# Antibody Fv variants against a bacterial deazaflavin-dependent nitroreductase

Target, deazaflavin-dependent nitroreductase: MANAVWDALDGVREVEITVTGRKTGRQITHPVWFVLDEDSVFLVPVTGSDSQWYKNVRQTPMIEVSANGTALSSSATPITEAGRVEHVVGLFKAKYGADTVESYYPRHDVAVQVPLG

Starting Fv, numbered sequentially along each chain: VH: EVQLVQSGAEVKKPGSSVKVSCKASGGSFRAYSVSWVRQAPGQGLEWMGGIYIYFGGTNYAQKFQGRVTITADESTSTAYMELSSLRSEDTAVYYCARRNIYRPSKGAVSWGQGTLVTVSS VL: NFMLTQPHSVSESPGKTVTISCTRSSGDIGNHAVYWYQQRPGSAPTTVIYRNSRRPSGVPDRFSGSIDSSSNSASLTISGLKTEDEADYYCQSYEWDTGIRVFGGGTKLTVL

Folding the sequences together gives this model.
Amino acid sequence: MANAVWDALDGVREVEITVTGRKTGRQITHPVWFVLDEDSVFLVPVTGSDSQWYKNVRQTPMIEVSANGTALSSSATPITEAGRVEHVVGLFKAKYGADTVESYYPRHDVAVQVPLG
Amino acid sequence: EVQLVQSGAEVKKPGSSVKVSCKASGGSFRAYSVSWVRQAPGQGLEWMGGIYIYFGGTNYAQKFQGRVTITADESTSTAYMELSSLRSEDTAVYYCARRNIYRPSKGAVSWGQGTLVTVSS
Amino acid sequence: NFMLTQPHSVSESPGKTVTISCTRSSGDIGNHAVYWYQQRPGSAPTTVIYRNSRRPSGVPDRFSGSIDSSSNSASLTISGLKTEDEADYYCQSYEWDTGIRVFGGGTKLTVL
Repeated sequence: MANAVWDALDGVREVEITVTGRKTGRQITHPVWFVLDEDSVFLVPVTGSDSQWYKNVRQTPMIEVSANGTALSSSATPITEAGRVEHVVGLFKAKYGADTVESYYPRHDVAVQVPLG
Repeated sequence: EVQLVQSGAEVKKPGSSVKVSCKASGGSFRAYSVSWVRQAPGQGLEWMGGIYIYFGGTNYAQKFQGRVTITADESTSTAYMELSSLRSEDTAVYYCARRNIYRPSKGAVSWGQGTLVTVSS
Repeated sequence: NFMLTQPHSVSESPGKTVTISCTRSSGDIGNHAVYWYQQRPGSAPTTVIYRNSRRPSGVPDRFSGSIDSSSNSASLTISGLKTEDEADYYCQSYEWDTGIRVFGGGTKLTVL
């Protein structure tokens, strides 16, 4: 399971995440940027801690990550320590370009770790 | 296949510094992180620190914090480890090792051949 | 701030199976990928397992890796032991919060 998702994410620029709406309980799917490091997917919410999917994950940590017909559900972990958030942003800049990341991500107050197992 | 070729053996006096190089061939250098690992005679492997090539992010083992500096030069595909204030206990074989951080299917760690650094009075 | 504990040595006869354990002192091993390295005398280490259970190209399928969350440990299993498997074996993992990596103390495998 974990290895199939890892292979499906190899070289991919965008994934879908599915989270549970904190008010409705319904599944909500978002296309997002991501980076891989070690055994985890790392995400940065576009508006940081104000982002709706981030607030949903804070209430219901179970998250599905899917790409290319393969999906895995895992428990998301918020990253709030500034140095570790900036490390994740550094990985994003390496993948997507520094100017692009600064333009698209106005806040760097949180990131999210999603272990793939 | 990727090869990591390290600089040659060195003999150093206590109190001096050593800088070991690790040149990668093949593949995109910026897609990797590079670790430095040492092994004293008859001892196990000891992680010293590492660098994420593209943005220059470094992490160091607490034991070496303040004495080790890890750098990289993308134009030459070369990583460097400099260890200062050398002591006899720093006598070891120093290895570089690299891991692809963007391609999980290529996540196996590749190792350099090792560089013997001897610190003797 | 974590340690990986391995047995100092293990031995087993050719053709048999050996398992080398690697126990993590703190933090959940299931959330921190484990790597296994083989080192023959006088040689650089080589990777036999990465990300818990994957084999690099050229590593025989008689090498396998696994995780046991209940004991917070990883295992390297070598079946069909050959005399060429005699080597030191190291596990490695990391702590994402600090960015550090740690090796286990190493296990000397003797065949016969």

All structures and outcomes here were predicted by computation, and none was tested experimentally.

## 1. VH 99 and VL 97

Combining R to S at VH position 99 with D to W at VL position 97 was predicted to weaken binding greatly. VH R99 had formed salt bridges with target D37 and E38, and VL D97 a backbone hydrogen bond with target R84. The mutant could not be placed reliably, and neither replacement could be blamed alone. The starting design remained the running best.

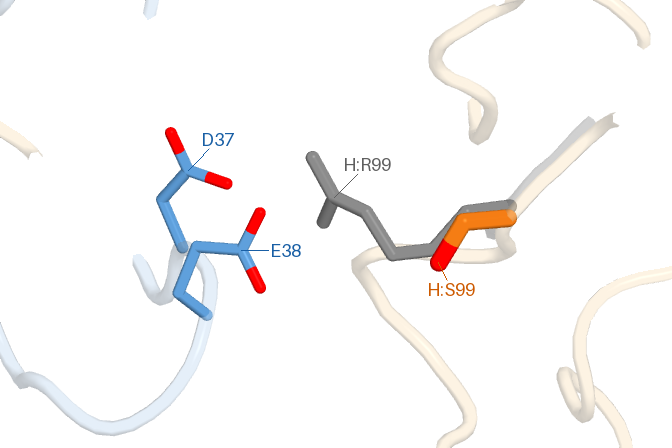
R to S at VH 99, overlaid on the earlier pose, with the old side chain gray, the new one orange and target D37 and E38 blue. In every panel, a dashed line is a polar contact in that particular model; a bond that most other predictions lack is treated as absent in the text.

## 2. VH 103

R to N at VH position 103 gave a poorer predicted binder and was dropped. The arginine had rested against target D10 in a salt bridge. No dependable pose emerged, but a shorter, neutral asparagine could not have supplied that charge pairing, which probably explained the loss.

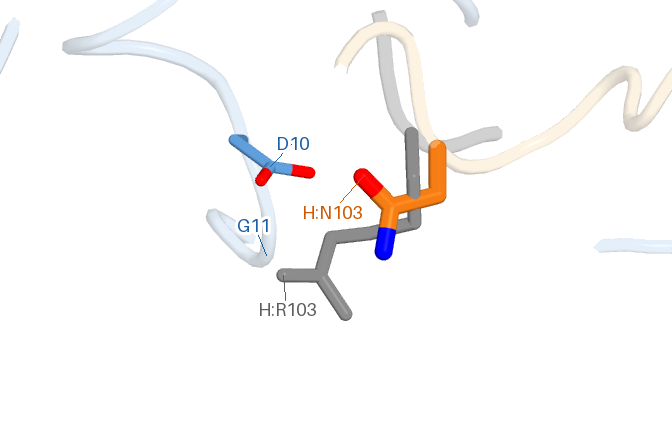
R to N at VH 103, with target D10 and G11.

## 3. VH 104 and VL 97

P to A at VH position 104, with D to N at VL position 97, left predicted binding about the same. The alanine kept the proline's contact with target W6 but traded target L36 for packing and a backbone hydrogen bond with D10. VL N97 only grazed target R84, losing the backbone hydrogen bond there. Gains and losses may have cancelled, and neither replacement was kept.

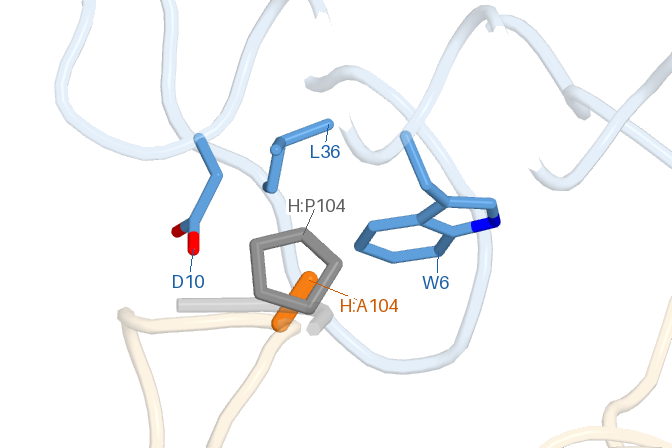
P to A at VH 104, with target W6, D10 and L36.

## 4. VL 35

With Y to D at VL position 35, the Fv was about as likely to bind, by the model. The tyrosine's hydrogen bond to target E38 disappeared, as did the salt bridges from VH R99 to target D37 and E38, while VL W96 gained a hydrogen bond to D37. The contacts did not explain why these losses cost so little. The running best was unchanged.

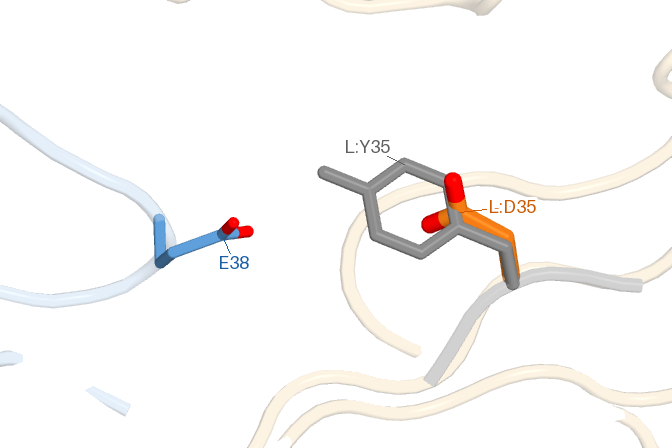
Y to D at VL 35, with target E38.

## 5. VH 59

N to Q at VH position 59 made no clear difference to predicted binding. The asparagine had only skimmed target R84 and H87. The longer glutamine reached H87 with a hydrogen bond, but VL W96 lost its packing against target V88, possibly offsetting the gain. The asparagine stayed.

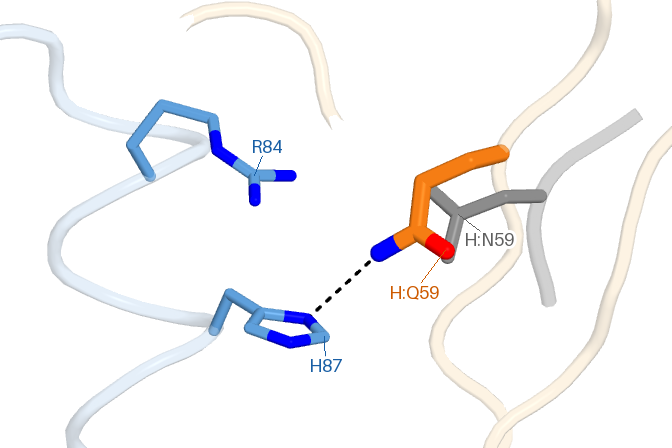
N to Q at VH 59, with target R84 and H87.

## 6. VL 52

N to K at VL position 52 was predicted to strengthen binding. The asparagine had made no lasting contact, whereas the lysine formed a salt bridge with target D39, lay against target G117 and hydrogen-bonded to its backbone. VL Y35 also gained packing against target E38. A long, positive side chain apparently suited this acidic loop, and the mutant became the running best.

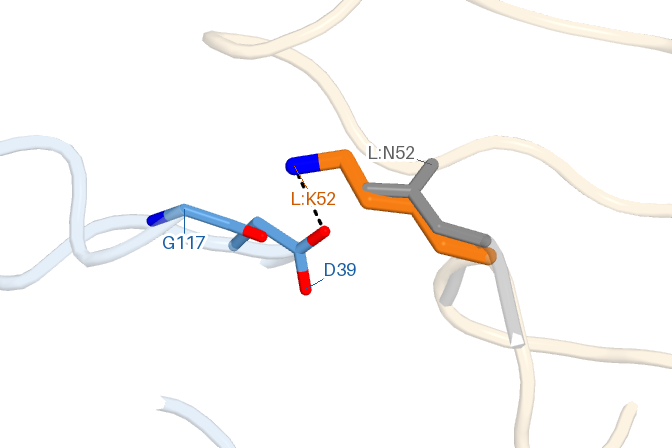
N to K at VL 52, with target D39 and G117.

## 7. VL 99 and VL 101

A mutant carrying G to W at VL position 99 and R to N at VL position 101 was far less likely to bind, by the model. The glycine had brushed target R84, and the arginine had formed a salt bridge with target E38. Added bulk, lost charge or both could have been responsible, but there was no trustworthy pose to inspect. Both replacements were discarded.

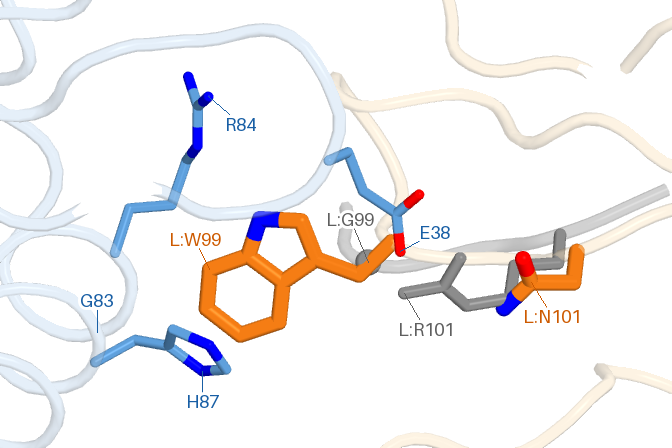
G to W at VL 99 and R to N at VL 101, with target E38, G83, R84 and H87.

## 8. VH 55

F to S at VH position 55 was predicted to impair binding severely and was not kept. The ring had covered target H87, G90 and L91, on a helix where glycine likely left room for a flat side chain. A small, polar serine presumably could not fill that space, though the mutant's placement was uncertain.

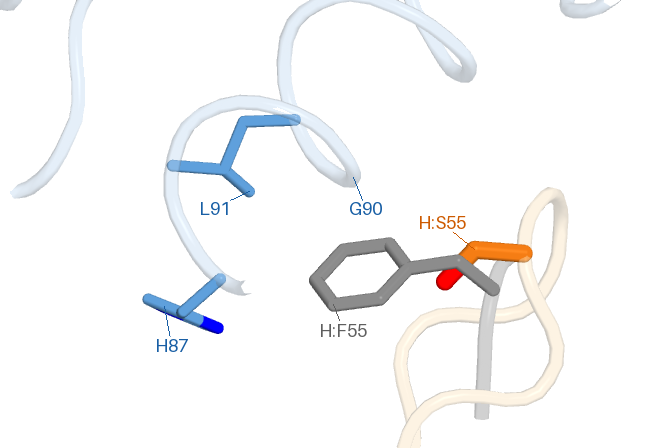
F to S at VH 55, with target H87, G90 and L91.

## 9. VH 102

Y to L at VH position 102 produced a better predicted binder and the new running best. The tyrosine had leaned on target A94 and hydrogen-bonded to its backbone, while the leucine kept only the packing. A smaller aliphatic group may have fitted this helix more comfortably, but the contacts alone did not account for the gain.

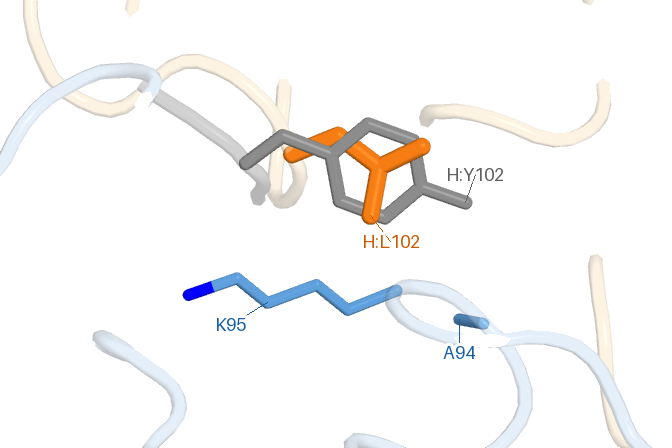
Y to L at VH 102, with target A94 and K95.

## 10. VL 96

After W to S at VL position 96, the Fv was expected to be a weaker binder. The tryptophan had spread across target F42, I79, R84, H87, V88 and Q113, with a backbone hydrogen bond to R84. The serine offered only a hydrogen bond to Q113. A new salt bridge from VL D97 to target R84 apparently could not make up for uncovering this partly hydrophobic patch, so the tryptophan stayed.

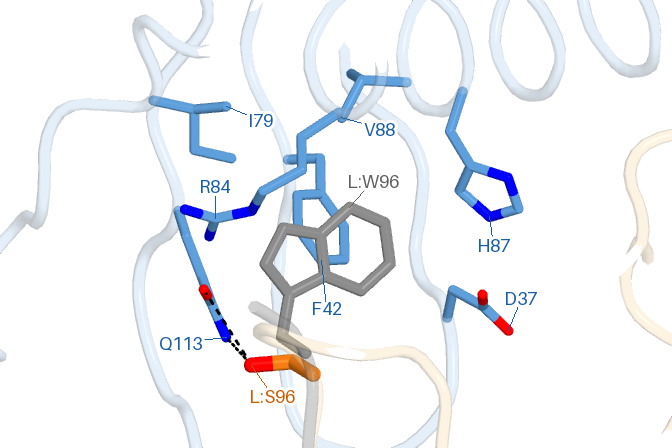
W to S at VL 96, with target D37, F42, I79, R84, H87, V88 and Q113.

## 11. VH 99

R to F at VH position 99 was predicted to weaken binding and was set aside. Where the arginine had paired with target D37 and E38, the phenylalanine scarcely reached E38. VL K52 lost its salt bridge to target D39, and VL N31 and Y35 their packing against target P115 and E38, respectively, although VH R30 gained a hydrogen bond to the target A94 backbone. Since mutant 4 had tolerated losing the arginine's salt bridges, this wider loosening may have mattered alongside the charge.

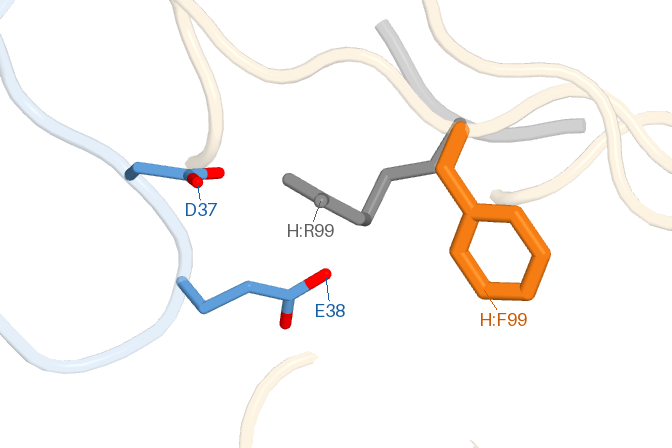
R to F at VH 99, with target D37 and E38.

## 12. VL 54

R to H at VL position 54 yielded a comparable predicted binder and was not carried forward. The histidine stayed against target N3 and added a hydrogen bond to it, perhaps compensating for the arginine's lost salt bridge to target D7. VL Y35 also lost its packing against target E38, and VL K52 its hydrogen bond to target G117.

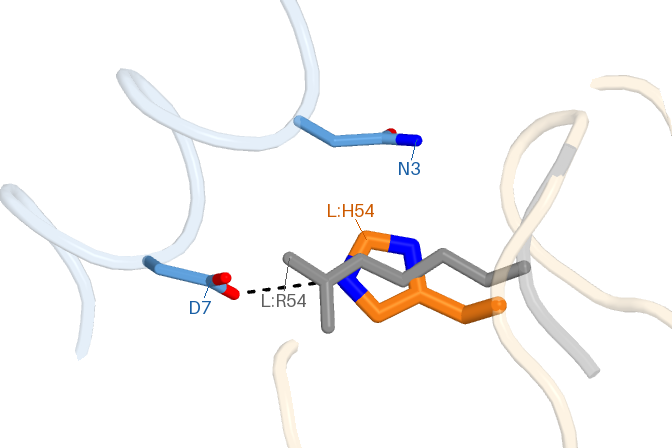
R to H at VL 54, with target N3 and D7.

## 13. VH 109 and VL 97

Together, V to W at VH position 109 and D to S at VL position 97 were predicted to improve binding, and both entered the running best. The valine had made no stable contact, and the tryptophan only grazed target E38. VL 97 remained at the fringe of target R84. Such faint contacts neither explained the gain nor showed which replacement caused it.

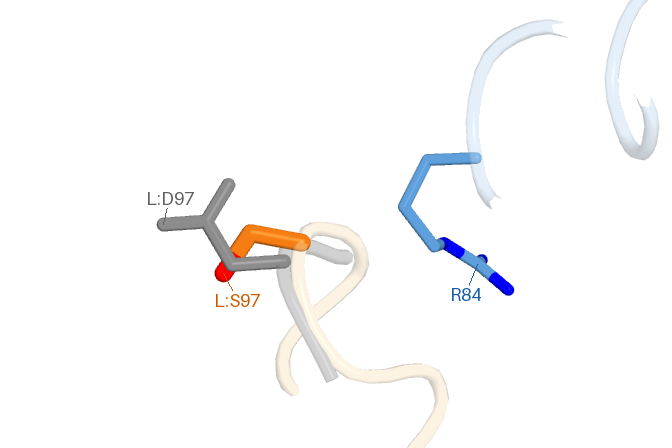
D to S at VL 97, with target R84.

## 14. VH 101 and VH 104

I to M at VH position 101, with P to N at VH position 104, made a poorer predicted binder. The methionine, like the isoleucine, lightly touched target L36, L91 and A94, and also brushed D37. The asparagine kept the proline's packing against target W6 and L36 but not D10, and added backbone-mediated hydrogen bonds with D10 and L36. VH S105 gained a backbone hydrogen bond to D10 too. Losing proline's rigidity might have outweighed these additions, but the replacements were not separated. Neither was kept.

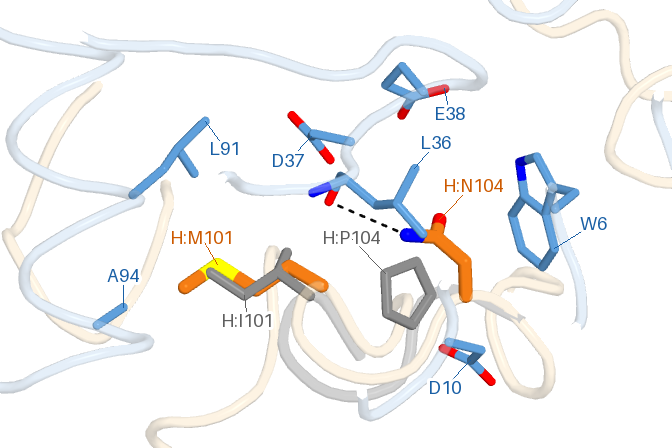
I to M at VH 101 and P to N at VH 104, with target W6, D10, L36, D37, E38, L91 and A94.

## The final design

Mutant 13 was the overall best and was expected to be a much stronger binder than the start. It carried VH L102 and W109, and VL K52 and S97.

Final Fv: VH: EVQLVQSGAEVKKPGSSVKVSCKASGGSFRAYSVSWVRQAPGQGLEWMGGIYIYFGGTNYAQKFQGRVTITADESTSTAYMELSSLRSEDTAVYYCARRNILRPSKGAWSWGQGTLVTVSS VL: NFMLTQPHSVSESPGKTVTISCTRSSGDIGNHAVYWYQQRPGSAPTTVIYRKSRRPSGVPDRFSGSIDSSSNSASLTISGLKTEDEADYYCQSYEWSTGIRVFGGGTKLTVL

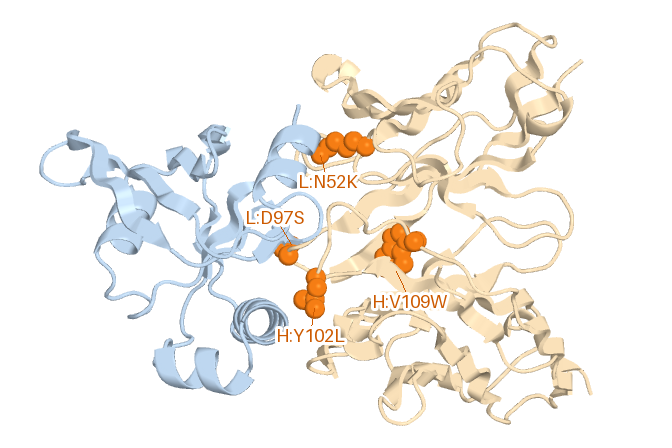
The final complex, with the target pale blue, the Fv pale orange and side chains that differ from the start as orange spheres.

## What the predictions favored

The predictions favored positive side chains facing the target's acidic residues: VH R99, VL R101 and VL K52 around D37, E38 and D39, and VH R103 at D10. They also favored large aromatics, with VH F55 over target H87, G90 and L91, and VL W96 over target F42, I79 and V88. Beside target A94, leucine was preferred to tyrosine at VH 102. VH W109 and VL S97 were supported only as a pair.

The changes to avoid, by the model, were shrinking VH F55 or VL W96 to a small polar residue and removing the charge at VH 99 or 103. VH 59, VL 35 and VL 54 tolerated the replacements tried, and extra hydrogen bonds alone were a poor guide to stronger predicted binding.